Biochemist: A loop tyrosine on YukD, a ubiquitin-like protein from Bacillales, lies where both chains of an antibody Fv meet this target.

The target sequence is: MYIEVTVDLSHYDAEEFDLRLSDFHSIKKMIDIAWQARSISERQREGHWVRVVNKQTAFPGYLTLAECGITTGDRLEIL

The starting Fv is: VH: EVQLVESGGGLVKPGGSLKLSCAASGFTFSEYYMSWVRQTPEKRLEWVAMINDSGGQTYYPDSVKGRFTISRDNAKNTLYLQMSSLRSEDTAMYYCARTRSDGSFAYWGQGTLVTVSS VL: DIQMTQSPASQSASLGESVTITCLASQTIGDDLAWYQQKPGKSPQLLIYAADKRKDGVPSRFSGSGSGTKFSFKISSLQAEDFVSYYCQQYDSLPFTFGGGTKLEIK

Backbone model:
Amino acid sequence: MYIEVTVDLSHYDAEEFDLRLSDFHSIKKMIDIAWQARSISERQREGHWVRVVNKQTAFPGYLTLAECGITTGDRLEIL
Amino acid sequence: EVQLVESGGGLVKPGGSLKLSCAASGFTFSEYYMSWVRQTPEKRLEWVAMINDSGGQTYYPDSVKGRFTISRDNAKNTLYLQMSSLRSEDTAMYYCARTRSDGSFAYWGQGTLVTVSS
Amino acid sequence: DIQMTQSPASQSASLGESVTITCLASQTIGDDLAWYQQKPGKSPQLLIYAADKRKDGVPSRFSGSGSGTKFSFKISSLQAEDFVSYYCQQYDSLPFTFGGGTKLEIK
């Protein structure tokens, strides 16, 4: 199922954006998309963690968006 | 020092149920993801369950989904595995493991043996 | 599911020699690979994570390398206690999966 999320890249000094993608994708894949979209050269941190800000829950990169219950309207802070 | 001590293993008939426990000490248990990993008589290792730090999220491979339930009691520093509808292929040494932030397993208990036999 | 193919299943070597064990992943896993040692009657113990990073306290004779789909684990200058079993594990995605193991035997 396609969902739309806000990707917060403030820890990497990059502008946030809205991203529409399939929830079959892993959190790691979503972070890879964000890296490409903002041309980030800094290395991703160990475990590829994301905080779902509106739910105050963090998840590691080996989970899919669907496995985490991430859905349209969620704000994802890349840690 | 990190310690993980499993208990509750034993002999059970096919279709039966068994609940394993893992007592944790030497770390702040409530801050870590925990897993159960089993080792078959053929020495193959298989991950069978994971639970997040709060206990609100659980994960299983298809081989045990619907039959096994991982849970934790953070007040008692204890991890559990409830097994039901047991099959002969569930015969294994069951290890409690602390799951690293990356998904690897840095600390393991000594295991508890589960034998499923007629 | 990601299949991990570990080879060889067993290997003989002499004290002081070096050995290399390989794991092949059925799809790319980046560097999300760990290596474990298991002594008889004991649980597995983590030696290497992130393909090439040694866990604190692991002797420098143990090393790992590789990325993507092909990974190697090397033991230099084999000691008597090293003749035990070794496993790789991918943690790129659930379910986590292990290689079939390698038993290292003294000649």

What surrounds that tyrosine?

Structural biologist: All structures and binding effects here are a model's predictions, not measurements. With each chain numbered sequentially, target Tyr62 rests against heavy-chain Met50 and light-chain Leu94 and Phe96. Elsewhere, heavy-chain Tyr33 lies against target Trp49 and Pro60, CDR-H3 meets target Glu46 and Trp49, and light-chain Asp32 and Asp92 form salt bridges with target Lys28.

Biochemist: Does heavy-chain G103A make the Fv a weaker binder?

Structural biologist: Yes, it is predicted to be weaker. This CDR-H3 glycine grazes target Tyr62, and with alanine the model cannot place the Fv reliably. Perhaps there is no room for a methyl group, or the loop needs glycine's flexibility. The starting design remains the parent.

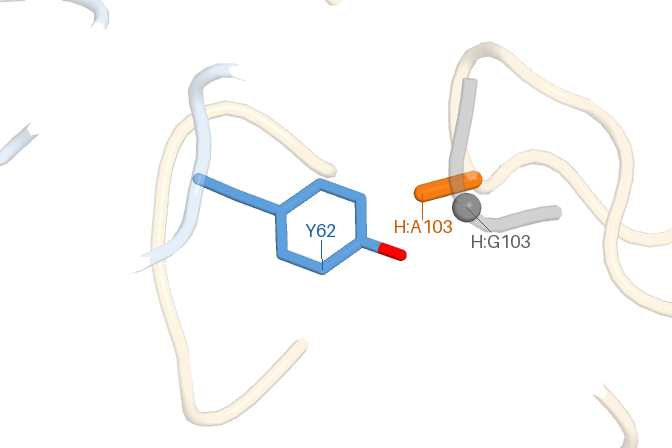
Heavy-chain G103A near target Tyr62, with the old side chain gray, the new one orange and target residues blue. These views use one predicted model apiece and draw its polar contacts as dashes; the description keeps to bonds found in a majority of the models.

Biochemist: Does heavy-chain R100N compromise recognition?

Structural biologist: No, predicted recognition is about the same. Arg100 in CDR-H3 forms a salt bridge with target Glu46, whereas the shorter, neutral asparagine makes no consistent contact. That suggests the bridge is dispensable. The parent keeps arginine.

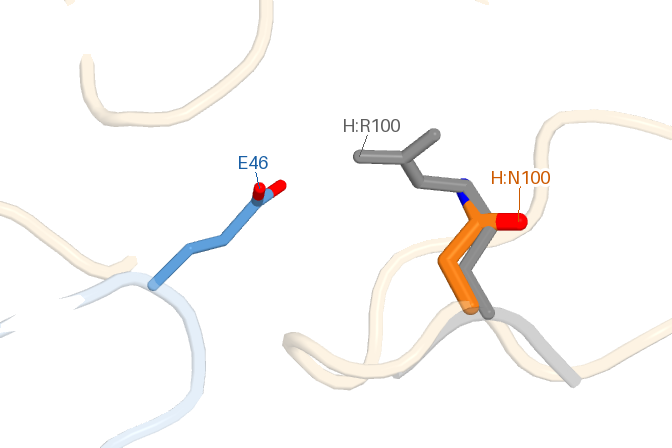
Heavy-chain R100N with target Glu46.

Biochemist: Is light-chain Y49R a downgrade from the parent?

Structural biologist: No, it is modelled as a lateral move and is not kept. The framework tyrosine only brushes target Glu46, while arginine forms a salt bridge with it. The cost of taking those charges out of water may cancel their attraction.

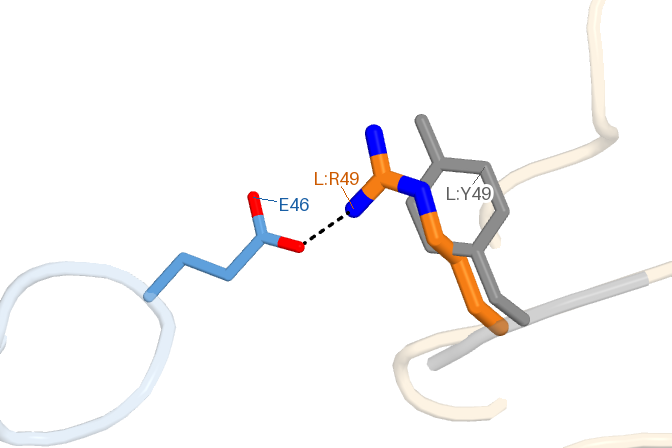
Light-chain Y49R with target Glu46.

Biochemist: Is the heavy-chain Y59W variant going to bind worse?

Structural biologist: No, it is expected to bind better, and becomes the parent. In CDR-H2, tyrosine lies against target Leu63. Tryptophan keeps that contact, reaches target Phe59 and hydrogen-bonds to the backbone of target Glu67. Heavy-chain Tyr33 also gains a hydrogen bond to the target's Ala58 backbone, and heavy-chain Gln57 settles against Phe59. The larger ring probably covers this hydrophobic patch better while offering a well-placed NH.

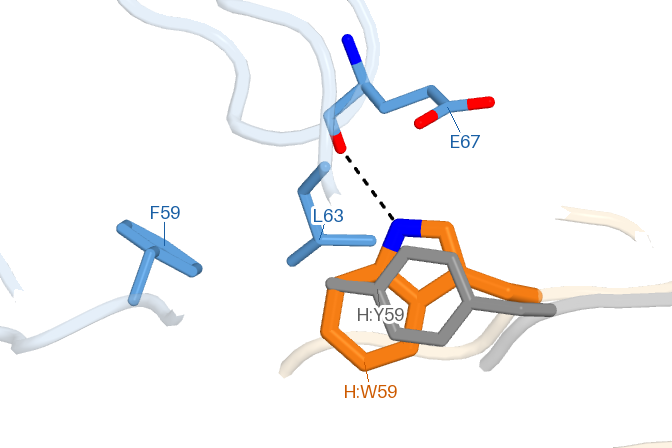
Heavy-chain Y59W with target Phe59, Leu63 and Glu67.

Biochemist: Would light-chain L94H be a gain or a loss?

Structural biologist: A large predicted loss, so leucine stays. Leu94 in CDR-L3 nestles against target Tyr62 and Leu63, but histidine leaves the binding arrangement uncertain. A flat, polar ring presumably matches that surface less well than a branched hydrocarbon.

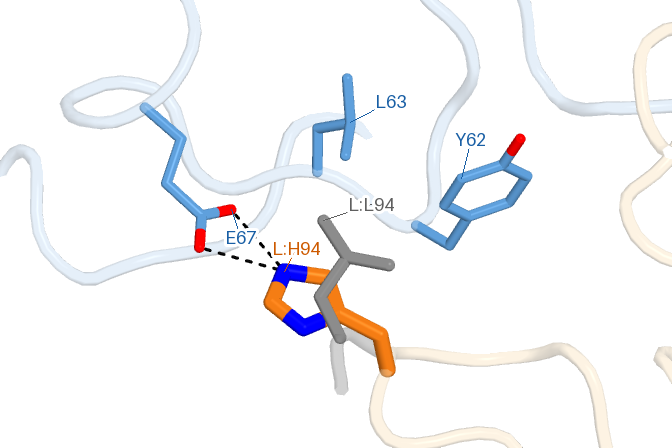
Light-chain L94H with target Tyr62, Leu63 and Glu67.

Biochemist: Does heavy-chain R100Y bind more tightly or more loosely than the parent?

Structural biologist: More loosely, the model predicts, and it is dropped. The salt bridge to target Glu46 gives way to a glancing contact. Since asparagine loses that bridge without penalty, the likelier problem is accommodating a rigid aromatic ring in CDR-H3.

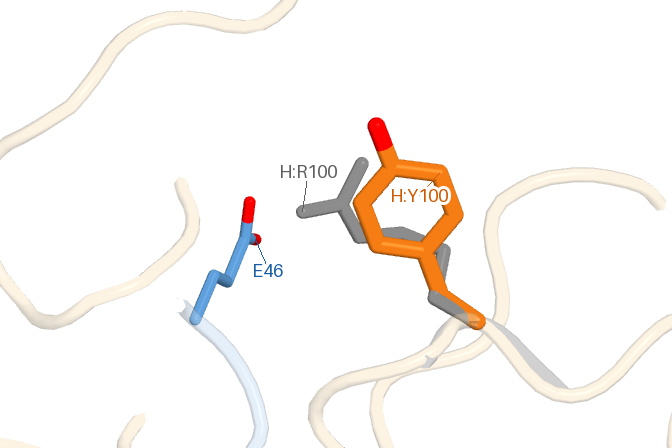
Heavy-chain R100Y with target Glu46.

Biochemist: Does light-chain S93V weaken the binder?

Structural biologist: Yes, computed binding is weaker, so serine stays. Either residue at this CDR-L3 position only skims target Tyr62, and light-chain Leu94 even gains a backbone-to-backbone hydrogen bond with that tyrosine. The contacts do not explain the loss.

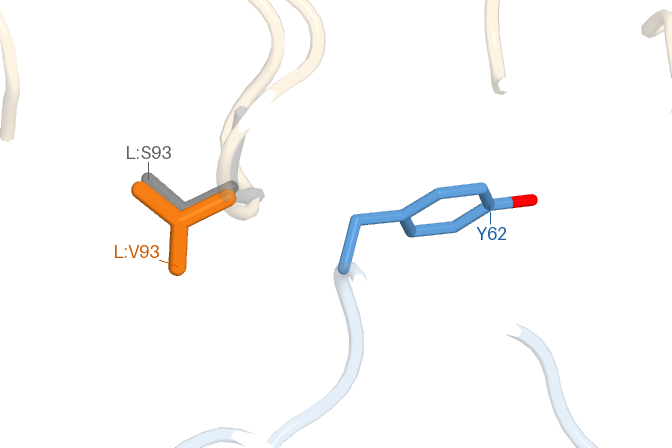
Light-chain S93V with target Tyr62.

Biochemist: Does light-chain F96I compromise recognition?

Structural biologist: Yes, predicted recognition suffers, and the parent stands. Phe96 in CDR-L3 presses against target Tyr62, while isoleucine has no stable contact with the target. The salt bridges from light-chain Asp32 and Asp92 to target Lys28 also disappear, so the ring may help position the light chain.

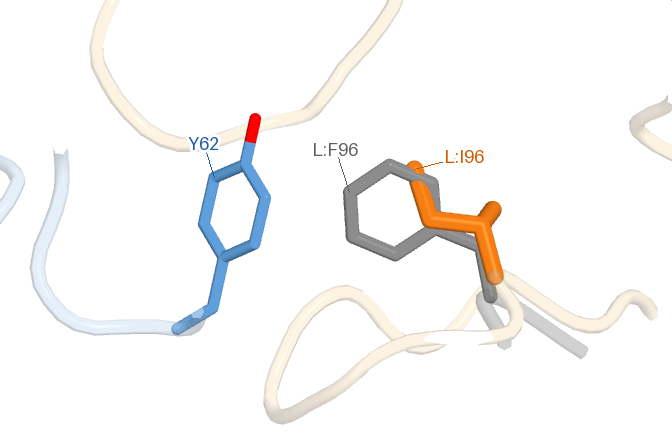
Light-chain F96I with target Tyr62.

Biochemist: Should heavy-chain Q57K count as a downgrade?

Structural biologist: No, it is a predicted upgrade and joins Y59W in the parent. Like glutamine, lysine at this CDR-H2 position lies against target Phe59, and it adds a hydrogen bond to the backbone of target Cys68. Its long hydrocarbon stem and terminal amine plausibly suit a ring with backbone carbonyls nearby. The gain comes despite light-chain Lys53 approaching the similarly charged target Arg43.

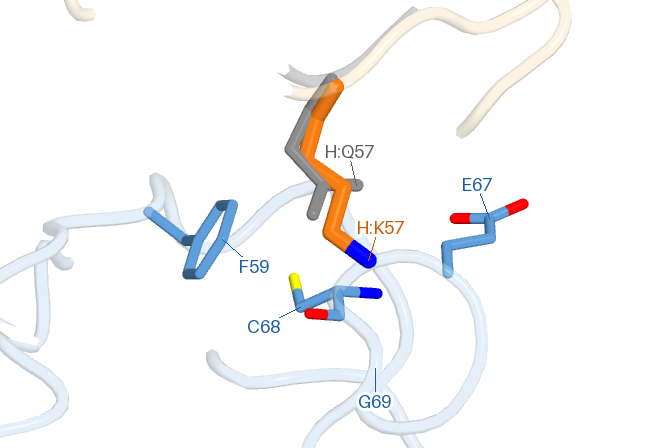
Heavy-chain Q57K with target Phe59, Glu67, Cys68 and Gly69.

Biochemist: Is light-chain F96W going to bind worse?

Structural biologist: Yes, far worse in the prediction, so phenylalanine stays. Its contact with target Tyr62 gives way to a complex with no dependable orientation. Tryptophan may be too large for the space.

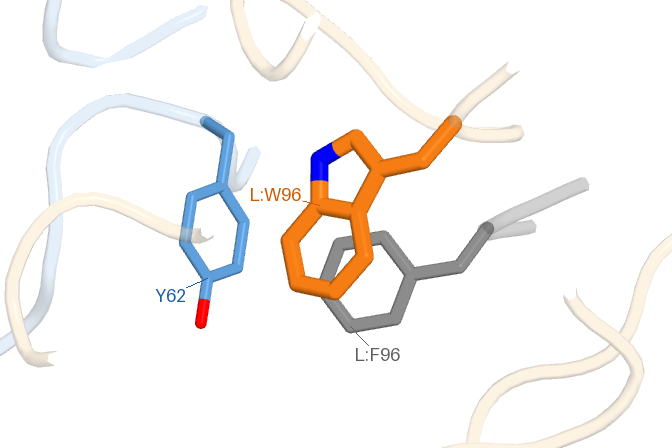
Light-chain F96W with target Tyr62.

Biochemist: Would heavy-chain T99N be a gain or a loss?

Structural biologist: A computed gain, and it enters the parent. Threonine and asparagine both make only marginal contact with target Tyr62. However, heavy-chain Ser101 gains a hydrogen bond to target Glu46, while heavy-chain Lys57 loses its bond to the target's Cys68 backbone. The benefit may be indirect, through the shape of CDR-H3.

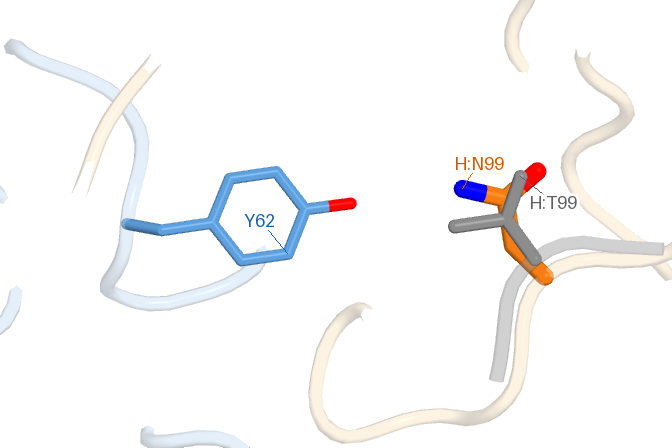
Heavy-chain T99N with target Tyr62.

Biochemist: Does heavy-chain N52L bind more tightly or more loosely than this parent?

Structural biologist: Neither; it is expected to bind about as well and is not adopted. This CDR-H2 asparagine brushes target Thr57. Leucine brushes target Phe59 too, and heavy-chain Lys57 comes against target Cys68. These additions seem too peripheral to matter.

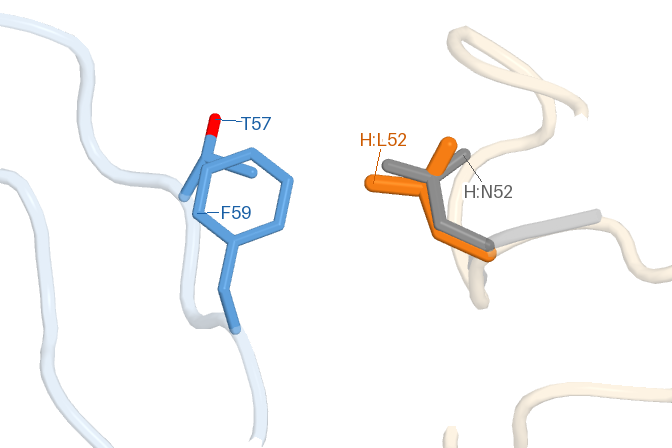
Heavy-chain N52L with target Thr57 and Phe59.

Biochemist: Does heavy-chain W59I make a weaker binder?

Structural biologist: Yes, much weaker by prediction, so tryptophan stays. It covers target Phe59, Leu63 and Glu67 and bonds to the Glu67 backbone, whereas isoleucine scarcely reaches Leu63 and Glu67. Heavy-chain Lys57 shifts from target Phe59 to Glu67, heavy-chain Tyr33 loses its bond to target Ala58, and a backbone hydrogen bond to target Lys28 passes from light-chain Asp92 to light-chain Ile29. Hydrophobicity alone apparently cannot replace the indole's reach and NH.

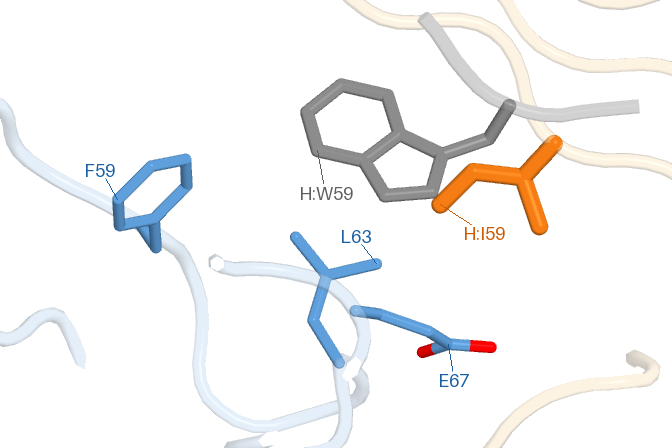
Heavy-chain W59I with target Phe59, Leu63 and Glu67.

Biochemist: Does light-chain L94F compromise recognition?

Structural biologist: Yes, severely in the model, and it is discarded. Phenylalanine sits against target Tyr62 and Leu63 just as leucine does, so the contacts alone give no explanation. Taken with histidine, it suggests that leucine's shape matters.

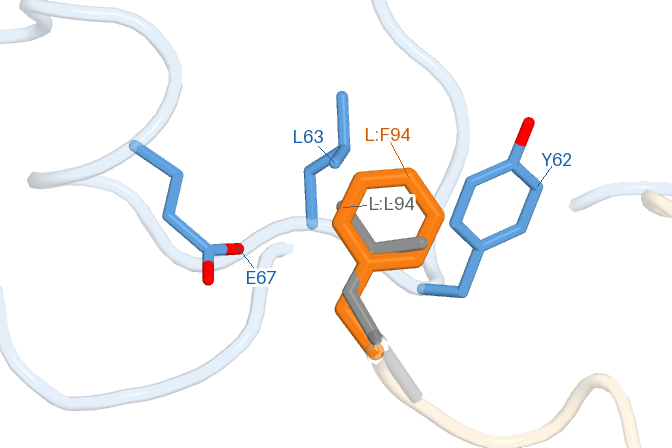
Light-chain L94F with target Tyr62, Leu63 and Glu67.

Biochemist: Is light-chain F96W a downgrade now that the parent carries heavy-chain T99N?

Structural biologist: Yes, a large predicted downgrade, and again it is dropped. Here tryptophan keeps phenylalanine's contact with target Tyr62, but light-chain Leu94 loses its own. Hydrogen bonds from heavy-chain Ser101 to target Glu46 and from the light-chain Asp92 backbone to target Lys28 also vanish. The bigger ring may displace its neighbours.

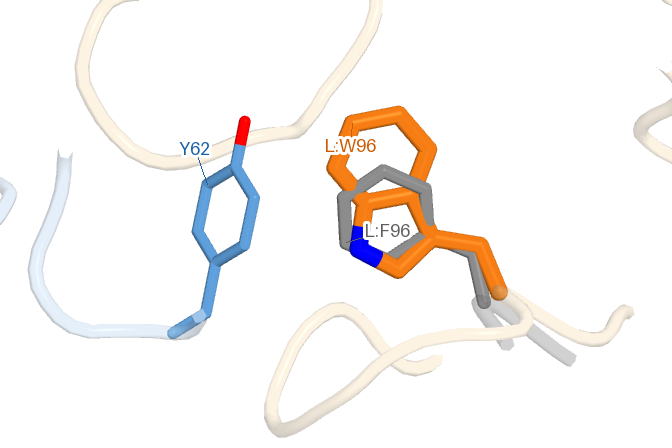
Light-chain F96W with target Tyr62.

Biochemist: Is heavy-chain D102M going to bind worse?

Structural biologist: Yes, predicted binding is far worse, so aspartate stays. Asp102 in CDR-H3 lies against target Glu46 despite their shared negative charge. Methionine keeps the contact without the repulsion, while light-chain Asp92 loses its backbone bond to target Lys28. That hardly explains so large a loss; perhaps aspartate supports the loop's conformation.

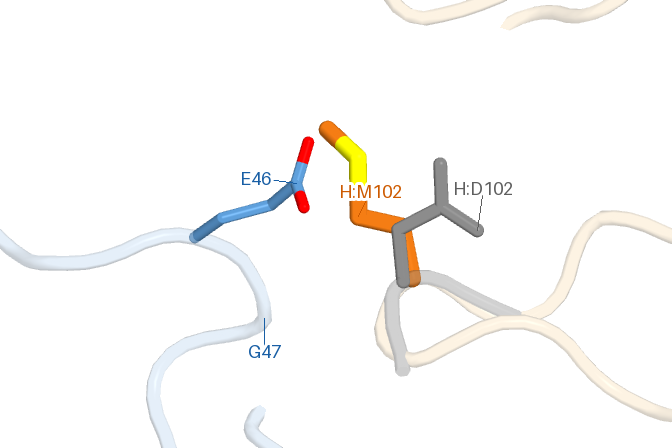
Heavy-chain D102M with target Glu46 and Gly47.

Biochemist: Would light-chain F96Y be a gain or a loss?

Structural biologist: A large computed loss, leaving the parent unchanged. Phenylalanine rests against target Tyr62, but the tyrosine variant has no trustworthy placement. Its extra hydroxyl may crowd the site or be buried without a partner.

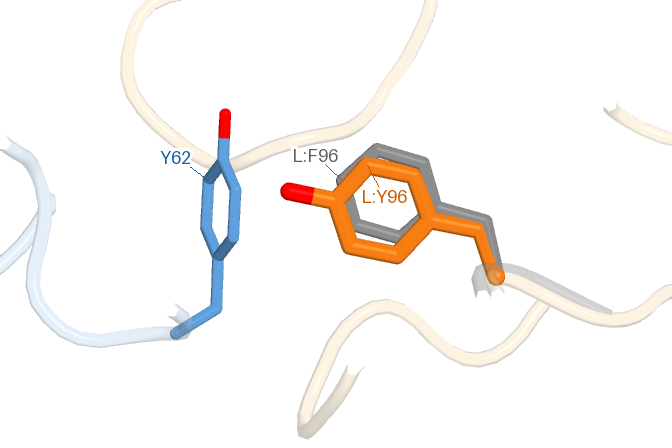
Light-chain F96Y laid onto the parent's pose, with target Tyr62.

Biochemist: Which design is best overall?

Structural biologist: The one carrying heavy-chain Q57K, Y59W and T99N. It is predicted to bind far better than the starting Fv, and its interface is modelled with confidence.

Its sequence is: VH: EVQLVESGGGLVKPGGSLKLSCAASGFTFSEYYMSWVRQTPEKRLEWVAMINDSGGKTWYPDSVKGRFTISRDNAKNTLYLQMSSLRSEDTAMYYCARNRSDGSFAYWGQGTLVTVSS VL: DIQMTQSPASQSASLGESVTITCLASQTIGDDLAWYQQKPGKSPQLLIYAADKRKDGVPSRFSGSGSGTKFSFKISSLQAEDFVSYYCQQYDSLPFTFGGGTKLEIK

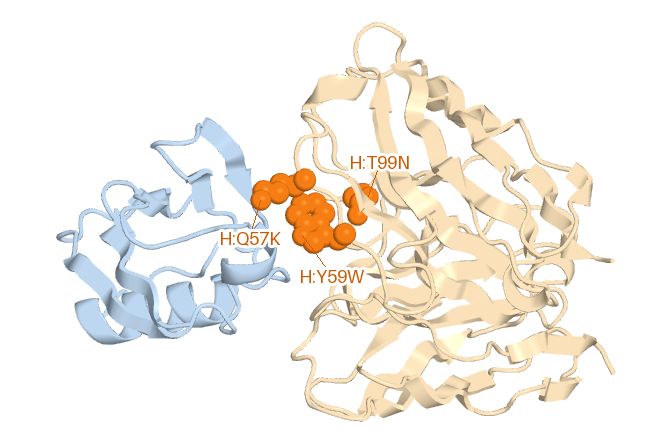
The whole final complex, with the target pale blue, the binder pale orange and heavy-chain Q57K, Y59W and T99N as orange spheres.

Biochemist: What does this target want from a binder?

Structural biologist: The predictions favor a closely fitted hydrophobic surround for target Tyr62 and Leu63, with leucine at light-chain 94 and phenylalanine at light-chain 96, alongside heavy-chain Met50. Around target Phe59, they favor tryptophan at heavy-chain 59, for broad packing and a bond to the target backbone, and lysine at heavy-chain 57. In CDR-H3 they prefer heavy-chain Asn99, Asp102 and Gly103, possibly for loop shape. Heavy-chain Tyr33 and Ser101 cover target Trp49, and light-chain Asp32 and Asp92 pair with target Lys28, though no variant tests these or Met50 directly.

The predictions argue against rings at light-chain 94 or heavy-chain 100, valine at light-chain 93, a smaller aliphatic residue at heavy-chain 59, and even close relatives of phenylalanine at light-chain 96. Nor do they reward simple charge matching around target Glu46: an added salt bridge brings no clear gain, and swapping the seemingly repulsive aspartate for methionine is costly.